Design review of a minibinder against CsgC

The target is the curli assembly protein CsgC from Alcaligenaceae.

Target sequence: MNANVNLQVWLETVPDTHPSVVVPYVRSETDGVIQYQLKVSKRGFSGVSNLGQSGDVRVQAGQPAALSRFSLNIGKNDECTIELVLFNSQHPADTYHFDCPR

Starting binder sequence: EEFFESLLEELQDYVDSVAPPGSTVEIYLSGPNTIRFEIYDDDGDDGELRGWLNQVFNPDSPEAEEEKKLFIEQAKELLEEAKKRLQ

Predicted starting complex, target first:
Amino acid sequence: MNANVNLQVWLETVPDTHPSVVVPYVRSETDGVIQYQLKVSKRGFSGVSNLGQSGDVRVQAGQPAALSRFSLNIGKNDECTIELVLFNSQHPADTYHFDCPR
Amino acid sequence: EEFFESLLEELQDYVDSVAPPGSTVEIYLSGPNTIRFEIYDDDGDDGELRGWLNQVFNPDSPEAEEEKKLFIEQAKELLEEAKKRLQ
Repeated sequence: MNANVNLQVWLETVPDTHPSVVVPYVRSETDGVIQYQLKVSKRGFSGVSNLGQSGDVRVQAGQPAALSRFSLNIGKNDECTIELVLFNSQHPADTYHFDCPR
Repeated sequence: EEFFESLLEELQDYVDSVAPPGSTVEIYLSGPNTIRFEIYDDDGDDGELRGWLNQVFNPDSPEAEEEKKLFIEQAKELLEEAKKRLQ
């Protein structure tokens, strides 16, 4: 881990949303701009569904920042995963994997 | 077929009504029974892809109309999120 950059990354769901709304967050120890690429992959009996988002987020040291928001429609037996890549010009790309919240 | 034509028409009508300045939205059949929705933050030729959806449908399934509805809602949400980032 690079001692000059520490990132905390997590997902939150918005209460009482149907389909569930998911918000990925990042917290950085330093001010700056973080680039992100998000991919959701869902597979089930009825087929395959994929969602992607990318962009930039401005962060202030110690303050959680929402990257984006998106909704997930996950059936009972669907396999669903989230991949999130965070990077900038001074921070090597970090990849985070999550199971989709249900 | 009429399932995909209806989907494309409804979604394109929405996009036309809310299209953000400086963005391009493309909606098309990307393969057999597969719809792709893309949002670019420029004129599409050189713009950066900011959001996308890709879904395989089975139009003959009893769930098809609900899946279409949810896909349209998801696409609208992606566009609204992209609009916030572009502003």

Every structure and binding outcome described here is computed rather than measured.

1. The starting binder is the template, and the first mutant carries Lys69Glu in helix 2, where the lysine has no lasting contact with the target. Swap in the glutamate and the binder is predicted to bind much like the template. Glu69 does not engage the target either, which probably explains why reversing the charge matters so little. The swap is not kept.

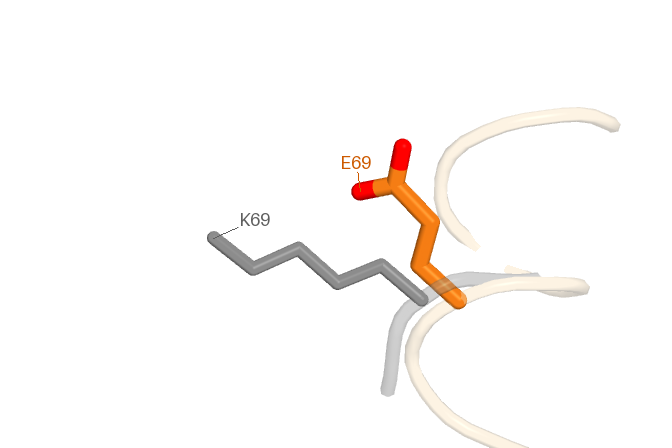
Binder swap Lys69Glu, with the old side chain gray and the new one orange; target residues, otherwise blue, are too distant to appear. Dashes in these pictures mark polar contacts in a single prediction; the description keeps to bonds found in a majority of the models.

2. Tyr40Phe removes a hydroxyl from a residue in binder strand 2 that lies away from the target. The mutant's predicted grip neither tightens nor loosens. Phe40 also stays outside the interface, so the hydroxyl seems dispensable. The template stands.

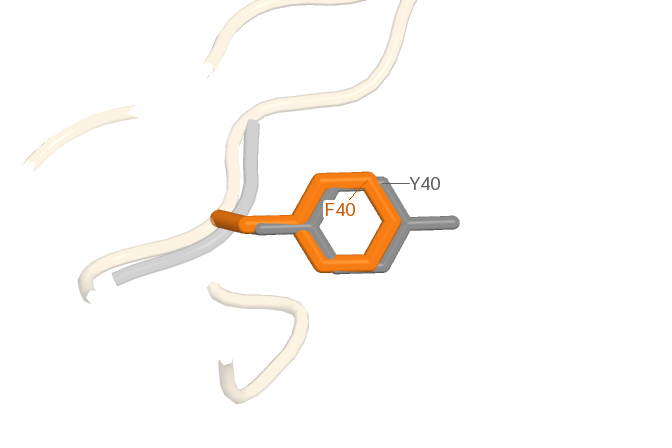
Binder swap Tyr40Phe, with no target residue near enough to draw.

3. This mutant combines Gly51Asn and Val56Leu in strand 3 with Arg85Phe in helix 2. In the template, Gly51 grazes target Gly52 and Gln53, Val56 pairs its backbone with target Val48, and Arg85 hydrogen-bonds to the backbone of target Leu67. On evaluation, this binder is predicted to bind far more weakly and is dropped. It has no reliably modelled position on the target, so its contacts cannot explain the loss. Larger side chains might disturb the strand pairing, but no single swap can be blamed.

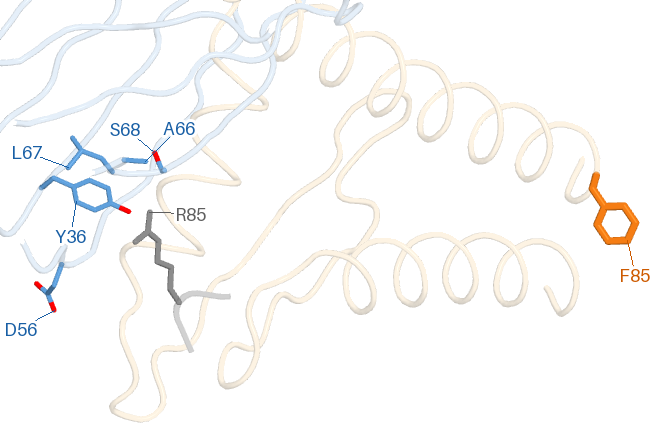
Binder swap Arg85Phe, overlaid on the template's pose, near target Tyr36, Asp56 and Leu67.

4. Binder Asn54 pairs its backbone with target Asn50, Gln55 rests against target Ser49, and Glu81 in helix 2 leans on target Arg69. Consider Asn54Gln, Gln55Tyr and Glu81Gln, which together tend to leave predicted binding alone. The new strand residues keep those contacts, and Gln81 hydrogen-bonds to the backbone of target Arg69. Elsewhere, binder Glu67 gains a salt bridge to target Lys42, while hydrogen bonds to target Ser71 and Leu67 disappear. Gains and losses may cancel, and the template stays.

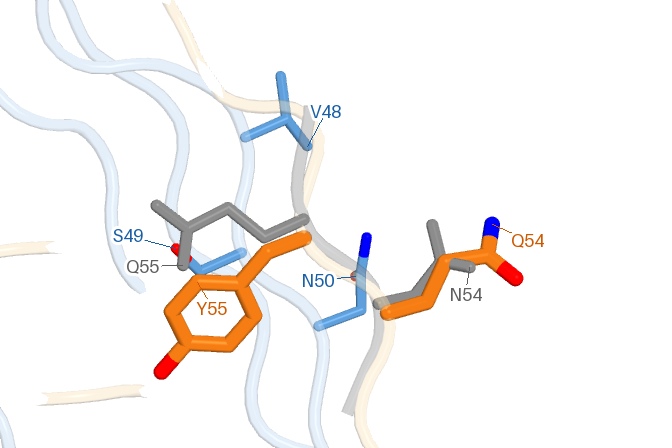
Binder swaps Asn54Gln and Gln55Tyr beside target Val48, Ser49 and Asn50.

5. Glu77Ile, Leu78Ala and Glu81Lys all fall in helix 2. Beforehand, Glu77 hydrogen-bonds to target Ser71, Leu78 lies against target Leu51 and Gln53, and Glu81 meets target Arg69. Put simply, the swaps make this binder stick less tightly in the prediction, and they are discarded. Ile77 now touches target Arg69, Lys81 bonds to the backbone of target Leu67, and Ala78 scarcely reaches target Gln53. Losing the leucine's nonpolar bulk is a plausible cause, as is a less negative helix beside the target's arginine.

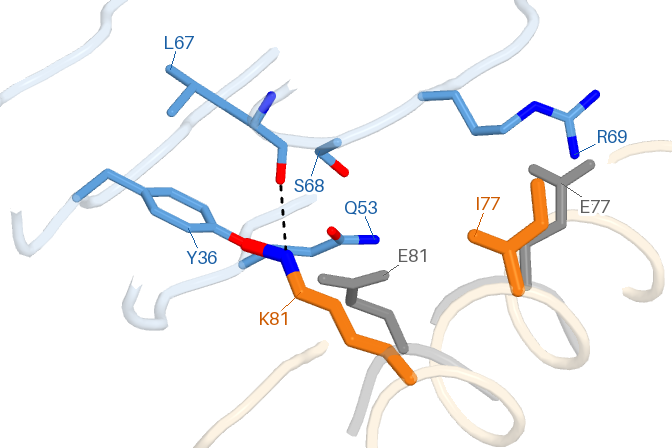
Binder swaps Glu81Lys and Glu77Ile near target Gln53, Leu67 and Arg69, with the template overlaid on the mutant's pose.

6. Glu67Ala shortens a helix 2 side chain that hydrogen-bonds to target Ser46. Swap in the alanine and the binder ends up with about the template's predicted affinity. Ala67 makes no persistent contact, suggesting that this bond to a target loop is worth little, perhaps because water can replace it. Glu67 stays.

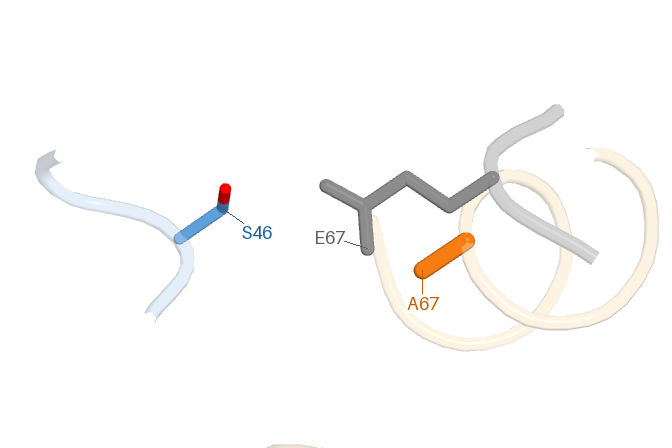
Binder swap Glu67Ala beside target Ser46.

7. Arg50Phe and Gln55Val in strand 3 come with Glu81Met in helix 2. The old arginine pairs its backbone with target Ser54, the glutamine touches target Ser49, and the glutamate touches target Arg69. The mutant's modelled grip tightens, and it becomes the template. Phe50 keeps the backbone pairing and settles against target Gln53, Val55 still meets target Ser49, and Met81 spans target Gln53, Ser68 and Arg69. Binder Asn58 gains a backbone bond to target Ser46 and Glu67 a salt bridge to target Lys42, while binder Leu49 and Arg85 lose hydrogen bonds. Nonpolar cover around target Gln53 may help, as may valine's preference for strands, but the credit belongs to the set.

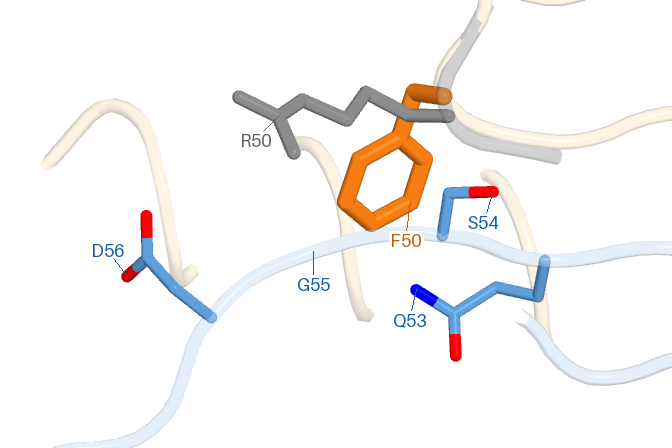
Binder swap Arg50Phe beside target Gln53, Ser54, Gly55 and Asp56.

8. Phe50His and Met81Gln replace binder side chains that cover target Gln53, and Asn54Asp adds a charge opposite target Asn50. Once evaluated, this binder is expected to bind more weakly than the template, so it is set aside. Backbone pairing survives at both strand positions, but His50 no longer rests on target Gln53, and Gln81 hydrogen-bonds to that residue and to the backbone of target Arg69. Polar bonds appear to be a poor trade for nonpolar packing here, though the aspartate could also contribute.

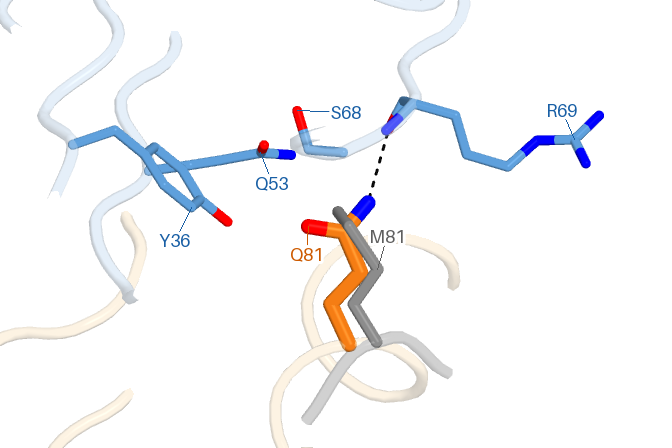
Binder swap Met81Gln among target Tyr36, Gln53, Ser68 and Arg69.

9. Binder Glu73 in helix 2 sits against target Pro19. Consider Glu73Gln, which leaves computed binding about where it is. Gln73 only brushes target Ser71, so neither the charge nor the proline contact seems essential. The template is unchanged.

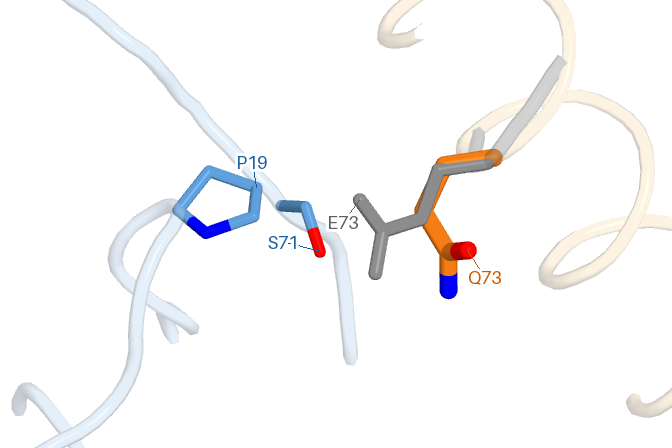
Binder swap Glu73Gln near target Pro19 and Ser71.

10. Asn54Leu makes the strand 3 residue paired with target Asn50 nonpolar. Put simply, the mutant is predicted to stick just as before, and it is not adopted. Leu54 keeps the backbone hydrogen bond, as glutamine and aspartate do, suggesting that this position works mainly through its main chain.

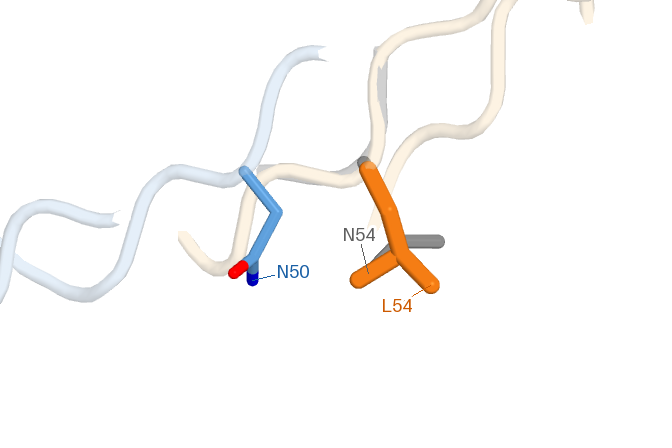
Binder swap Asn54Leu opposite target Asn50.

11. Leu49Ile in strand 3 joins Glu73Ser and Glu77His in helix 2. In the template, Leu49 grazes target Ser54, Glu73 meets target Pro19, and Glu77 lies against target Phe70 and Ser71, bonding to the serine's side chain and backbone. Swap in all three and the result is a far weaker predicted binder, which is rejected. Ile49 remains marginal, Ser73 loses contact, and His77 shifts to target Arg69, while binder Leu70 parts from target Ser71. The lost bonds may be only part of the cause: a bulky ring at 77 could fit poorly, and the other swaps could add to the damage.

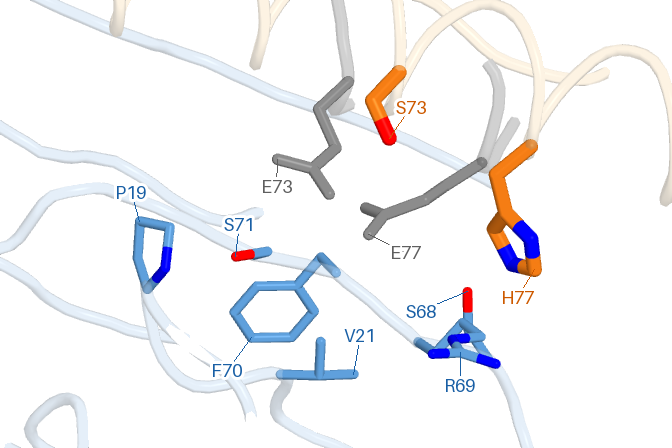
Binder swaps Glu77His and Glu73Ser near target Pro19, Arg69, Phe70 and Ser71.

12. This mutant carries Phe50Lys, Asn58Ala and Leu70Gln. In the template, Phe50 covers target Gln53, loop residue Asn58 pairs its backbone with target Ser46, and Leu70 in helix 2 nestles among target Pro19, Ser71 and Asn73. The predicted grip loosens sharply, and the template stands. Lys50 keeps only its backbone bond, and Ala58 hardly reaches target Ser46. Gln70 still touches target Asn73 and bonds to target Lys42, which loses its salt bridge to binder Glu67. Reduced nonpolar packing at both ends of the interface is a likely cause, although the loop swap may share the blame.

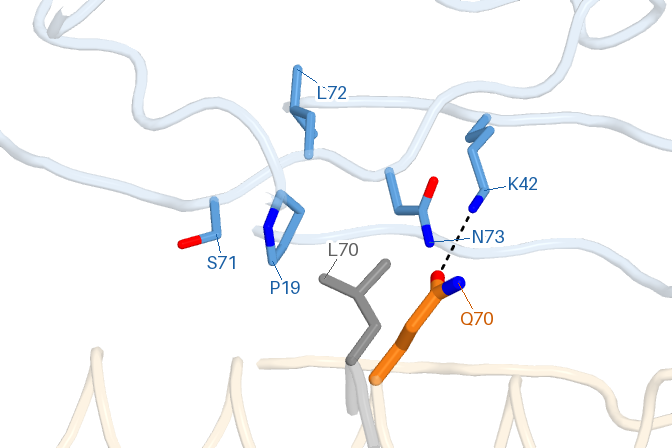
Binder swap Leu70Gln among target Pro19, Lys42, Ser71 and Asn73.

13. Glu63Gln neutralizes a helix 2 residue that only skims target Ser46. On evaluation, this binder is predicted to bind about as strongly as the template. Gln63 makes the same glancing contact, probably too peripheral for charge to count, and is not kept.

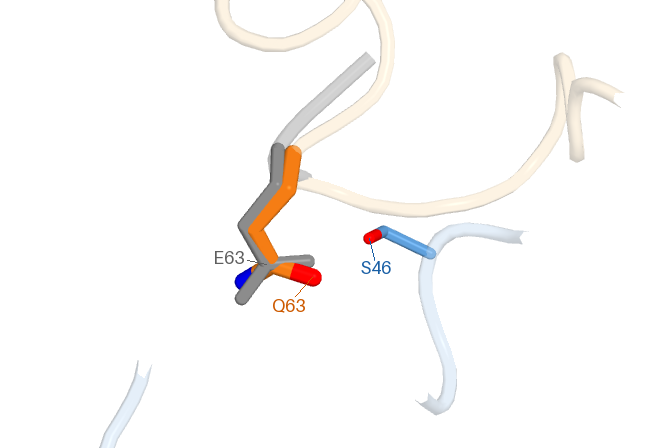
Binder swap Glu63Gln near target Ser46.

14. Binder Arg85, near the end of helix 2, lightly touches target Asp56. Consider Arg85Lys, which tends to leave modelled binding alone. Lys85 finds no stable partner, suggesting that the arginine's contact adds little. The template keeps Arg85.

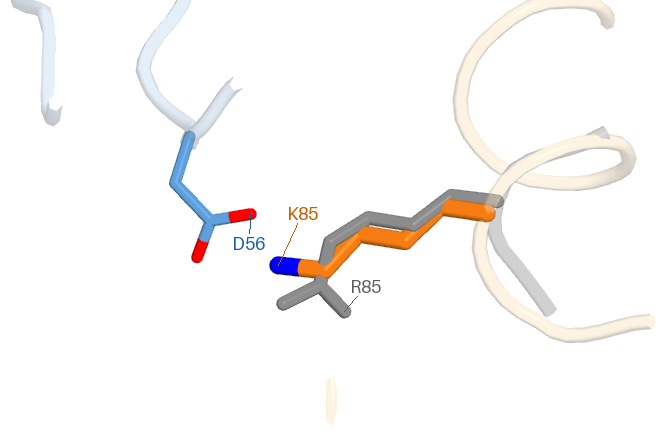
Binder swap Arg85Lys near target Asp56.

15. Val55Leu, Glu67Gln and Glu77Val alter, respectively, the binder's contact with target Ser49, its salt bridge to target Lys42 and its hydrogen bonds to target Ser71. Put simply, the mutant is expected to stick as before, and it is not carried forward. Leu55 keeps its contact, Gln67 loses the bridge, and Val77 moves against target Arg69. New packing of binder Glu63 on target Ser46 and binder Leu70 on target Leu72 may compensate. Neither glutamate appears indispensable, so lost bonds at 77 are unlikely to explain mutants 5 and 11 on their own.

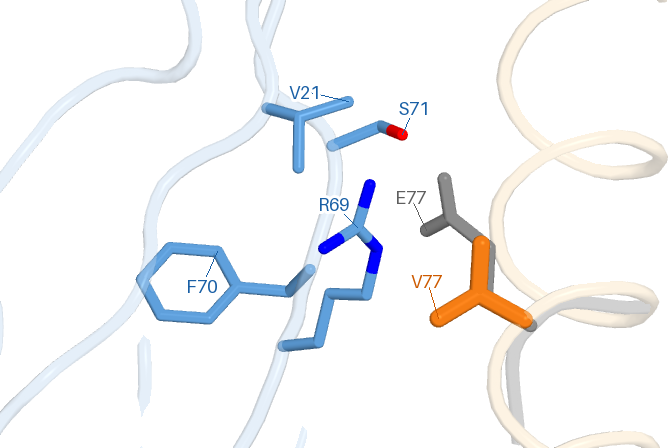
Binder swap Glu77Val near target Val21, Arg69, Phe70 and Ser71.

16. Tyr14Leu changes a helix 1 residue with no sustained target contact. Swap in the leucine and the mutant ends up a stronger predicted binder, becoming the template. Leu14 does not engage the target either, and binder Met81 loses its contact with target Arg69. The contacts do not explain the gain, which might come from the binder's own fold.

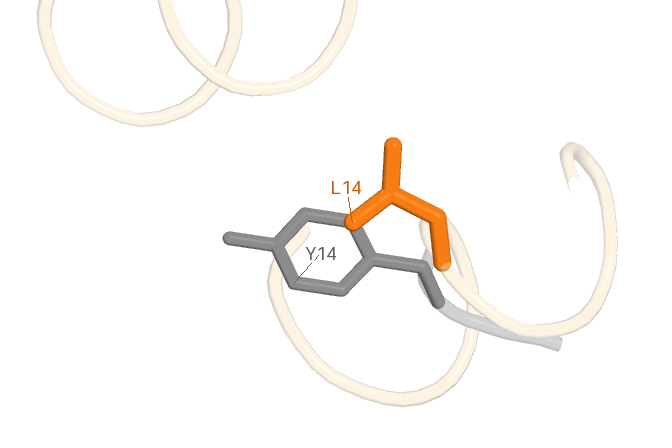
Binder swap Tyr14Leu, with no target residue near enough to draw.

The best design overall carries Tyr14Leu, Arg50Phe, Gln55Val and Glu81Met, and is predicted to bind far better than the starting binder.

Final sequence: EEFFESLLEELQDLVDSVAPPGSTVEIYLSGPNTIRFEIYDDDGDDGELFGWLNVVFNPDSPEAEEEKKLFIEQAKELLEMAKKRLQ

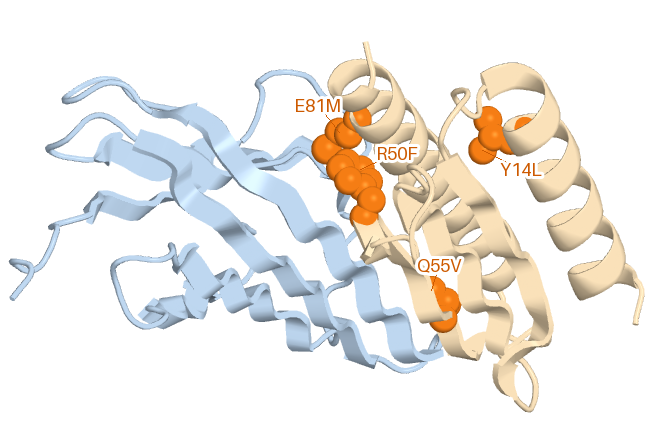
The whole final complex, with the target pale blue, the binder pale orange and side chains that differ from the start as orange spheres.

The predictions favor a binder whose strand 3 and following loop pair with the target from Ser46 to Ser54, through the backbones of binder residues 50, 52, 54, 56 and 58. Positions 54 and 55 accept varied side chains. Binder Trp52, Leu53 and Gln74 all lie against target Leu51, but alternatives there are untested.

Around that pairing, the favored side chains are sizeable and nonpolar: binder Phe50, Leu78 and Met81 around target Gln53, and Leu70 against target Pro19, Ser71 and Asn73. These preferences rest on combined swaps, whereas the benefit of binder Leu14, outside the interface, is isolated. Binder Glu67 and Glu77 supply polar contacts that can be traded away, and positions 63, 69 and 73 tolerate the charge changes tried. The predictions argue against combinations that shrink the nonpolar contacts or make them polar, and suggest caution with histidine at binder position 77 or added bulk at 51 and 56.